Designing an antibody against a PIN domain-containing protein

The antibody Fv in this tutorial covers two helical stretches, and the neighbouring loops and strand, of a PIN domain-containing protein from the Terrabacteria group. This surface mixes hydrophobic side chains with charged and polar ones.

Target sequence: MPAKVVDASVLGAIVFREPRAAEAVALLQDSDLYAPELMAYELSHIAQKKSILFPSQFNAFQLALEAAMSMDIRWRDARHPAVLRLALETGLTTYDACYLYLSRLLGAELATFDERLLRAT

Starting antibody: VH: QVQLVQSGAEVKKPGASVKVSCKASGYTYTFIIINWVRQATGQGLEWMGGMNLNSGVAGYAQKFQGRVTMTTNTAISTAYMELSSLRSEDTAVYYCVRDYRTFFGKSFSFYIGPWGQGTLVTVSS VL: QSVLTQPPSASGTPGQRVTISCSGSSSNIGAFGASWYQQLPGTAPKLLIYSNNKRPSGVPDRFSGSKSGTSASLAIGGLQSEDEADYYCAAAGNSPSEGWVFGGGTRLTVL

The predicted pose of the binder on its target:
């Protein structure tokens, strides 16, 4: 199965059932999914923002986040000095650069909806 | 295999509450979501809400918000659905069913099952 | 009114092939696929097909499913008298608070 590094923009679309969910499923179907642990915090942040905007749906967002955390994601550590160097070379933040770093390290396609991250691949 | 066993049939008067239990067994997962779906006689299926058995977090269909409460007793792997302010149109078979919104086997699969045997709740004056 | 649209009835004779349609939208079947359930009289629904076309263990291979865009189809080949039942399609809804959406059901009669 092909390896893919996934970010919160793509996985969040699926688990929170956003308008781009169908596109996100197509990107990730039949793939081994890799992510830095940062993605878990980014998904939690997405759930927080949605809960502030739609407080009556808080429990539904919490269930979605719990489902995401139960997924078979291959979490990988980033080498932070290498991520810093990559961020300086690309002009990305270190938060975005860790995804690109992992994509290059594994030779895996980067699944993202973020335009800056897509341009750097 | 996951098996779901529900409590027995109930007869209630309008304005009362009913609490249906659903005992889950035959699983080794630390994560399982149970849904409640009802079916009035001769009618279709209607989703009421779902909950994580481990965390006790429950989300409800908007139609039932304010009237339904879903809880767990994790020690005995049992989910509960309580429906208050009962009306005659609440007469239905109430099913618990496992929610398979997990992404096992590196495929995205969305389905429900297995189902409990159902609990008939009759609301009559 | 059901969110997914099925014909209310279907019929066939033993040995025939019958199909049951299910019409949804890009935000349910289109995004998340479809599953199919058989309900025999007086019993709980039973999963027949998941992920559009996959059969769980114990379901005969004469049951098959497909998806085209936002629509799904269940096919029953080699029709048998025990196939007389109600059939429901289902999909994940377009938000966490919508959970699951169902078709209205199709009553299959075996003549």

All structures and outcomes here are computed predictions, not measurements. Antibody residues are marked HC (heavy chain) or LC (light chain), and unmarked residues belong to the target. Numbering is sequential along each chain. Each step mutates the parent, the best design so far, and is compared with it.

1. What is your call on HC Phe108→Leu/LC Asn94→Ser: keep, cut, or indifferent? Result: Keep; predicted binding improves, making this the parent. In CDR-H3, HC Phe108 lies against Ile14, Leu28, Gln29 and Met71. The smaller leucine settles on Val25 and Leu28 and makes a backbone hydrogen bond to Gln29, while HC Phe110 picks up Ile14. LC 94 only grazes Arg17 either way, so repacking is a plausible, though unproven, explanation.

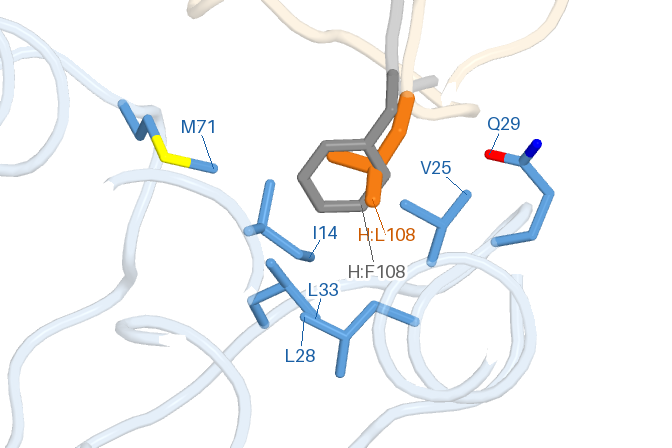
HC Phe108→Leu near Ile14, Val25, Leu28 and Gln29, with the old side chain gray, the new one orange and target residues blue. These views use one predicted model apiece and draw its polar contacts as dashes; the text follows the consensus of the predictions, so the two can differ.

2. Is HC Asn52→Asp/LC Ala31→Gly predicted to bind better, worse, or the same as the parent? Result: Far worse, so the parent stays. In the parent, HC Asn52 hydrogen-bonds to Glu66 and LC Ala31 rests on Ala21 and Ala22. The variant cannot be placed reliably, but aspartate may repel Glu66, and glycine removes a methyl group suited to that alanine patch.

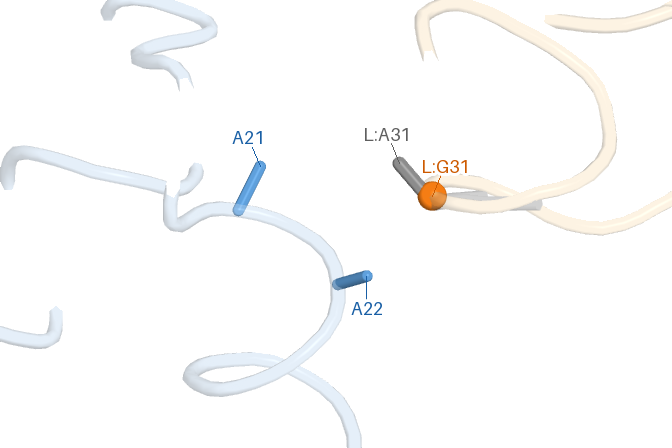
LC Ala31→Gly beside Ala21 and Ala22, with the variant laid onto the parent's pose.

3. How would you characterise the effect of HC Ser55→Gly/HC Lys106→Arg? Result: Unfavourable; predicted binding suffers. Glycine lacks the hydroxyl that bonds to Glu66. HC Asn52 also loses its bond to Glu66, and HC Val57 leaves Leu63 and Glu66, suggesting that these CDR-H2 contacts support one another. HC Arg106 keeps neither the lysine's packing on Met1 nor its backbone bond with Asp30.

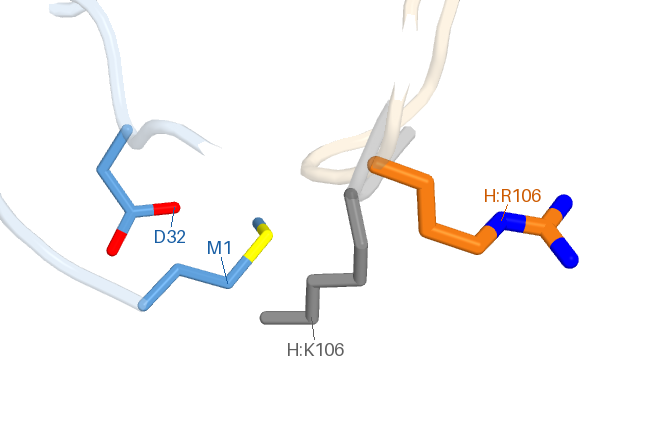
HC Lys106→Arg with Met1 and Asp32.

4. Your budget covers only variants expected to bind better. Does HC Gly105→Tyr/HC Phe110→Leu qualify? Result: It doesn't; predicted binding goes down. HC Gly105 brushes Ser31, whereas tyrosine finds no stable partner. HC Leu110 loses the phenylalanine's contacts with Ile14 and Val25, perhaps for lack of reach. HC Phe103 gains Leu28, but HC Leu108 gives up that residue and its bond to Gln29.

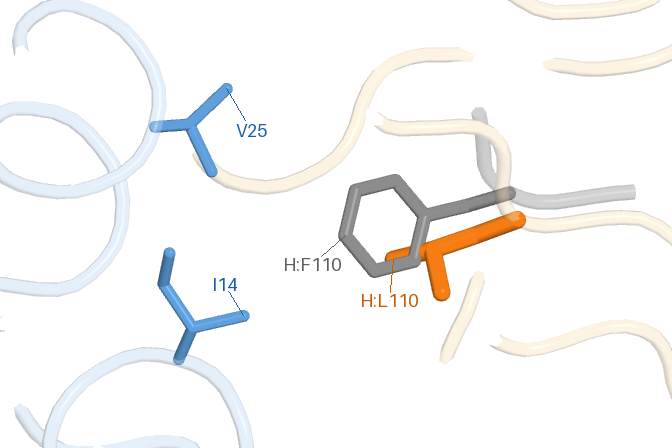
HC Phe110→Leu with Ile14 and Val25.

5. Keep, cut, or indifferent: what do you make of LC Gly93→Leu/LC Gly99→Ala? Result: Cut; modelled binding worsens. Both CDR-L3 glycines make backbone hydrogen bonds to Arg17. LC Leu93 preserves its bond but LC Ala99 does not, and some heavy-chain packing on Leu28, Leu63 and Glu66 disappears. Glycine's flexibility may help this loop curl around the arginine.

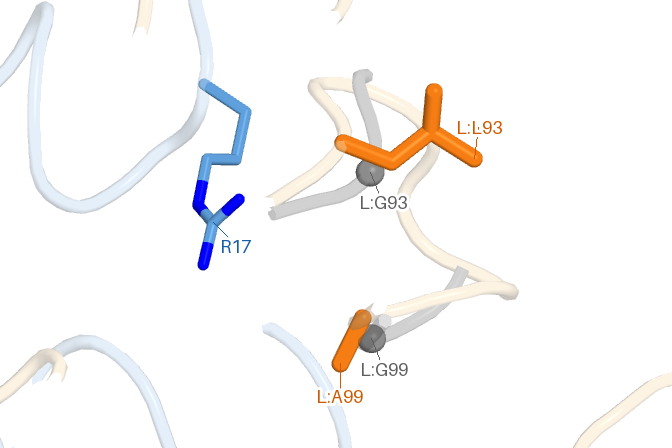
LC Gly93→Leu/LC Gly99→Ala around Arg17.

6. Would you expect HC Lys106→Gly/LC Phe32→Tyr to bind better, worse, or the same? Result: Better in the prediction, and it becomes the parent. LC Tyr32 keeps the ring's contacts with Arg17 and Ala21, adding packing on Ile14 and a hydrogen bond to its backbone. HC Gly106 loses Met1 but retains the backbone bond with Asp30 and removes a positive charge near Arg74. Either the added hydroxyl or the eased repulsion could help.

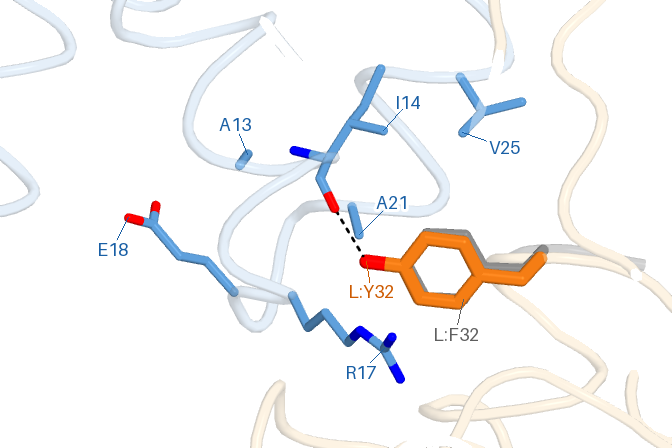
LC Phe32→Tyr among Ile14, Arg17 and Ala21.

7. What effect does HC Met51→Leu/HC Phe104→Asn/LC Gly93→Val have? Result: Strongly unfavourable; predicted binding suffers badly. HC Asn104 loses the aromatic ring's packing against Asp72, while HC 51 remains marginal to Leu63. LC Val93 still bonds to Arg17, though LC Ala31 comes away from Ala21. The missing ring or a stiffer CDR-L3 may contribute, but the contacts do not fully explain so large a drop.

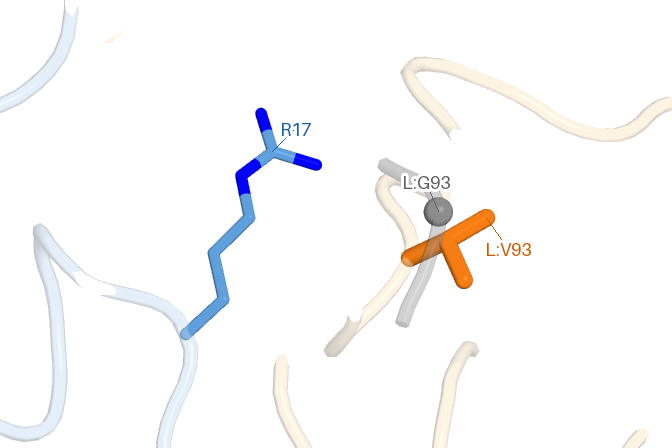
LC Gly93→Val beside Arg17.

8. If you can pay only for improvements, does HC Phe31→Tyr/LC Ser94→Asn qualify? Result: It doesn't; predicted binding is about flat, and the parent stays. Either ring at HC 31 covers Glu66, Ala67 and Ser70, and the hydroxyl gains no bond. LC 94 stays at the fringe of Arg17. Restoring its asparagine at no apparent cost hints that HC Leu108 mattered more in step 1.

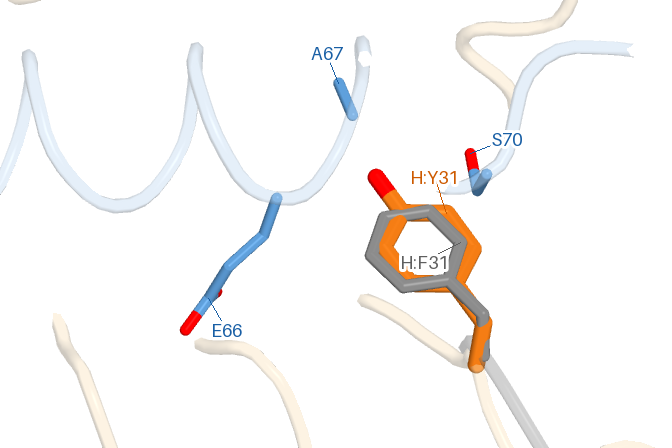
HC Phe31→Tyr with Glu66, Ala67 and Ser70.

9. What is your call on HC Val57→Ile/LC Gly93→Lys/LC Ser95→Arg: keep, cut, or indifferent? Result: Cut; predicted binding worsens sharply. In the parent, HC Val57 meets Asn59, Gln62 and Leu63, LC Gly93 bonds to Arg17, and LC Ser95 lies close by. No trustworthy model of the variant's complex emerges, so repulsion between the new positive charges and Arg17 is only an inference.

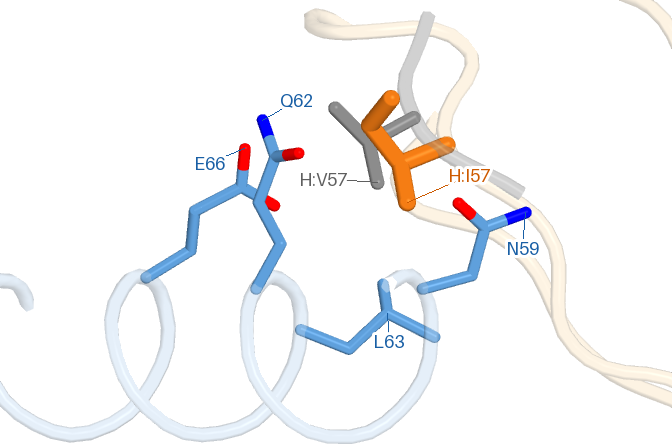
HC Val57→Ile with Asn59, Gln62, Leu63 and Glu66.

10. Is HC Arg101→Ser/HC Phe103→Tyr/HC Ser107→Thr better, worse, or the same for predicted binding? Result: Better, and all three are carried forward. HC Tyr103 keeps the phenylalanine's contacts with Leu33, Met71 and Asp72, leaves Leu28, and adds hydrogen bonds to the backbone of Ser31 and Leu33. HC Ser101 gives up Ala67 but removes a positive charge near Arg17, and HC 107 stays peripheral to Gln29. As in step 6, a new hydroxyl and a lost charge arrive together, so neither can take sole credit.

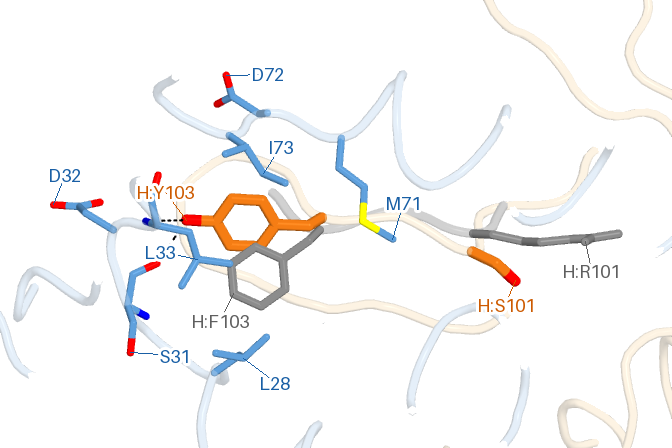
HC Phe103→Tyr/HC Arg101→Ser, shown with Ser31, Leu33, Met71 and Asp72.

11. How would you describe the effect of HC Val57→Ile/HC Gly105→Arg/LC Pro96→Leu? Result: Favourable; predicted binding improves, giving a new parent. LC Leu96 holds the proline's contacts with Phe16, Arg17, Ala60 and Phe61 and extends to Ala64, perhaps filling this largely hydrophobic patch better. HC Arg105 turns a glancing contact with Asp72 into a backbone hydrogen bond. HC Ile57 trades Glu66 for Asn59, and its presence here points suspicion in step 9 toward the light-chain mutations.

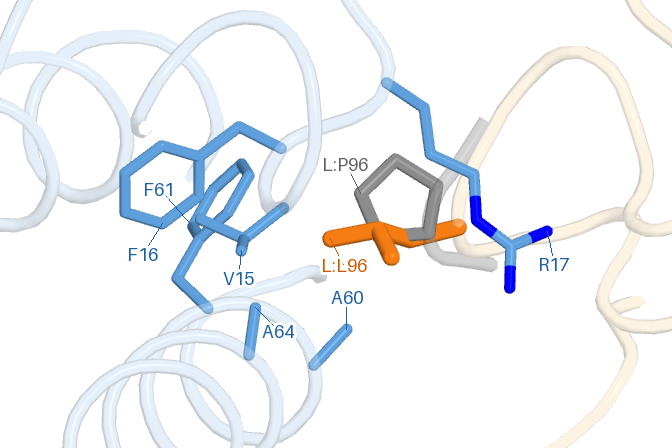
LC Pro96→Leu among Phe16, Arg17, Ala60, Phe61 and Ala64.

12. Does HC Tyr103→Asn/HC Thr107→Asp/LC Tyr32→Lys qualify for a budget reserved for gains? Result: It doesn't; computed binding goes down. Asparagine seems too short to replace HC Tyr103, losing the bonds to Ser31, Leu33 and Asp72 along with the ring's packing. Its loop neighbours lose contacts too, and HC Asp107 only skims Gln29. LC Lys32 preserves the bond to Ile14 but puts a positive charge beside Arg17, where a ring packed before.

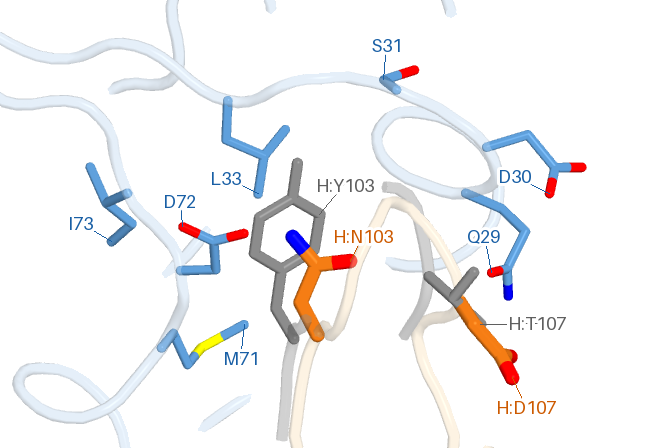
HC Tyr103→Asn/HC Thr107→Asp with Gln29, Ser31, Leu33, Met71 and Asp72.

13. Keep, cut, or indifferent for HC Asn52→Tyr/HC Ile57→Tyr/HC Gly106→Gln? Result: Cut; predicted binding is far worse. Both tyrosines touch Glu66, and HC Tyr57 bonds to Gln62, but the hydrogen bonds to Glu66 from HC 52 and HC Ser55 vanish. Bulky rings may deprive that carboxylate of its polar partners. HC Gln106 gains Met1 and Asp32 while losing the backbone bond with Ser31.

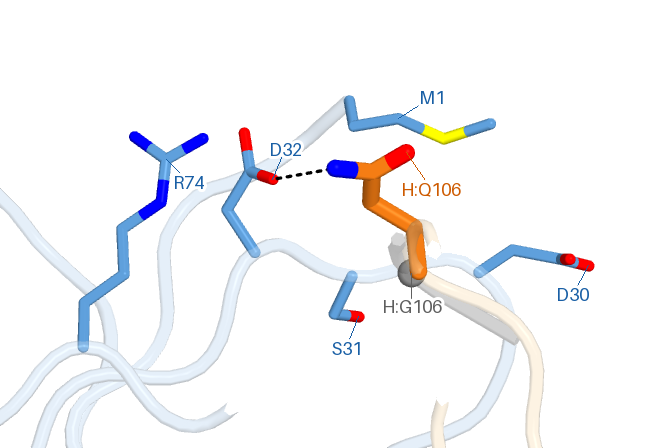
HC Gly106→Gln with Met1, Asp30, Ser31 and Asp32.

14. Is HC Gly50→Leu/LC Gly30→Leu expected to bind better, worse, or the same? Result: About the same in the prediction, so the parent stays. Where the glycines hardly reach the target, HC Leu50 presses on Leu63 and LC Leu30 on Ala22. However, HC Ile33 loses Leu63, so some of the new packing may simply replace the old.

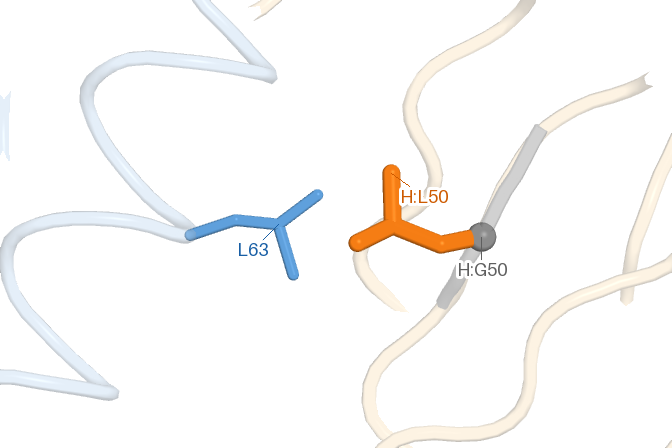
HC Gly50→Leu beside Leu63.

15. How would you characterise HC Phe31→Val/HC Leu108→Val/LC Ser94→Glu? Result: Unfavourable; modelled binding suffers. HC Val31 retains Ser70 but loses Glu66 and Ala67. HC Val108 keeps Val25 and gains Ile14, yet loses Leu28 and Gln29, backbone bond included. Valine may be too short for these sites. Despite its complementary charge, LC Glu94 forms no salt bridge with Arg17.

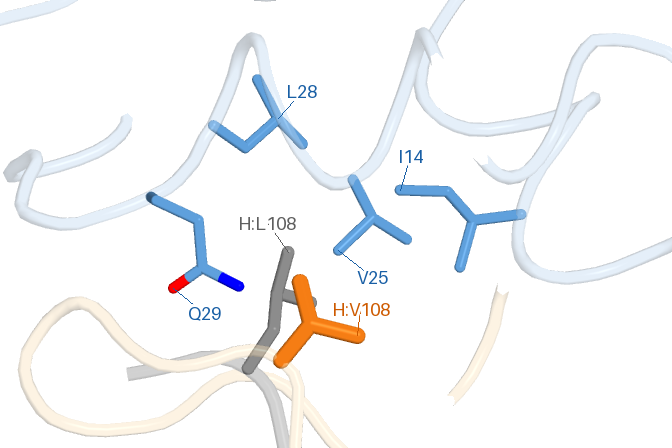
HC Leu108→Val with Ile14, Val25, Leu28 and Gln29.

16. With funds only for improvements, does HC Tyr103→Leu/HC Leu108→Asn/LC Leu96→Phe qualify? Result: It doesn't; predicted binding falls steeply. HC Leu103 still meets Leu33 and Met71 but makes none of the tyrosine's hydrogen bonds. Polar HC Asn108 bonds to the backbone of Val25 while abandoning Leu28 and Gln29. LC Phe96 retains only Ala64, suggesting that its ring fits poorly where leucine sat. Any of these losses could matter.

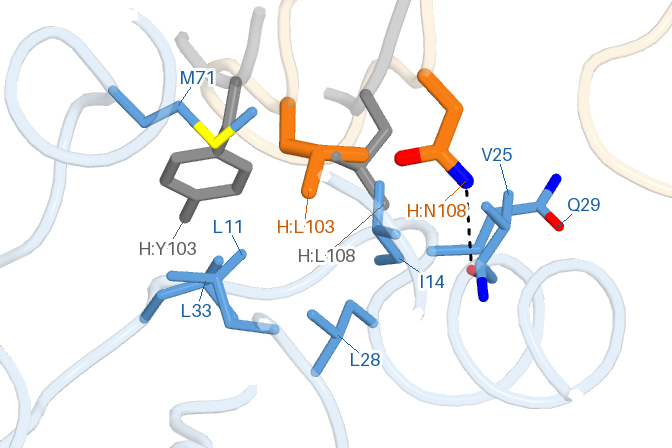
HC Tyr103→Leu/HC Leu108→Asn among Ile14, Val25, Leu28, Leu33 and Met71.

17. What is your call on HC Gly106→Tyr/LC Gly30→Arg: keep, cut, or indifferent? Result: Indifferent; predicted binding is about flat, and the parent stays. HC Tyr106 keeps the backbone bonds with Asp30 and Ser31 and adds packing on Met1, Ser31 and Asp32, so glycine appears not to be essential. LC Arg30 reaches Ala22. These gains may be offset by HC Arg105 losing its bond to Asp72.

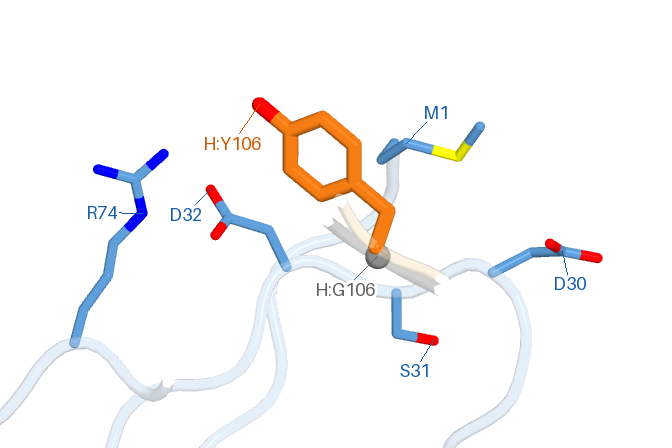
HC Gly106→Tyr with Met1, Asp30, Ser31 and Asp32.

The best design comes from step 11 and also carries the mutations of steps 1, 6 and 10. It is predicted to bind far better than the starting antibody, with a confidently modelled interface.

Final antibody: VH: QVQLVQSGAEVKKPGASVKVSCKASGYTYTFIIINWVRQATGQGLEWMGGMNLNSGIAGYAQKFQGRVTMTTNTAISTAYMELSSLRSEDTAVYYCVRDYSTYFRGTLSFYIGPWGQGTLVTVSS VL: QSVLTQPPSASGTPGQRVTISCSGSSSNIGAYGASWYQQLPGTAPKLLIYSNNKRPSGVPDRFSGSKSGTSASLAIGGLQSEDEADYYCAAAGSSLSEGWVFGGGTRLTVL

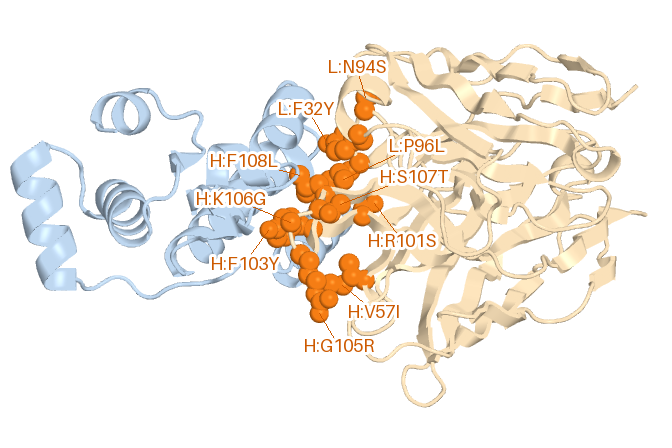
The whole final complex, with the target pale blue, the antibody pale orange and side chains that differ from the start as orange spheres.

What does this target want? Because mutations came in groups, preferences at single positions are inferences. In CDR-H3, the predictions favour tyrosine at HC 103, whose ring packs on Leu33 and Met71 while its hydroxyl reaches the target's backbone. Leucine at HC 108 and phenylalanine at HC 110 cover the hydrophobic patch of Ile14, Val25 and Leu28. HC Phe104 rests on Asp72, and HC 105 and HC 106 contribute backbone bonds.

Around Glu66, the predictions favour small hydrogen-bond donors at HC 52 and HC 55, a branched aliphatic residue at HC 57 and an aromatic ring at HC 31. Around Arg17, they favour tyrosine at LC 32, leucine at LC 96 and glycines at LC 93 and LC 99, with LC Ala31 against the nearby alanines.

They argue against positive charge close to Arg17 or Arg74, acidic or bulky replacements for the donors to Glu66, and shortening the side chains that carry the final packing. Extra bulk at LC 30, HC 50 or HC 106 adds contacts but brings no predicted gain in the combinations tried.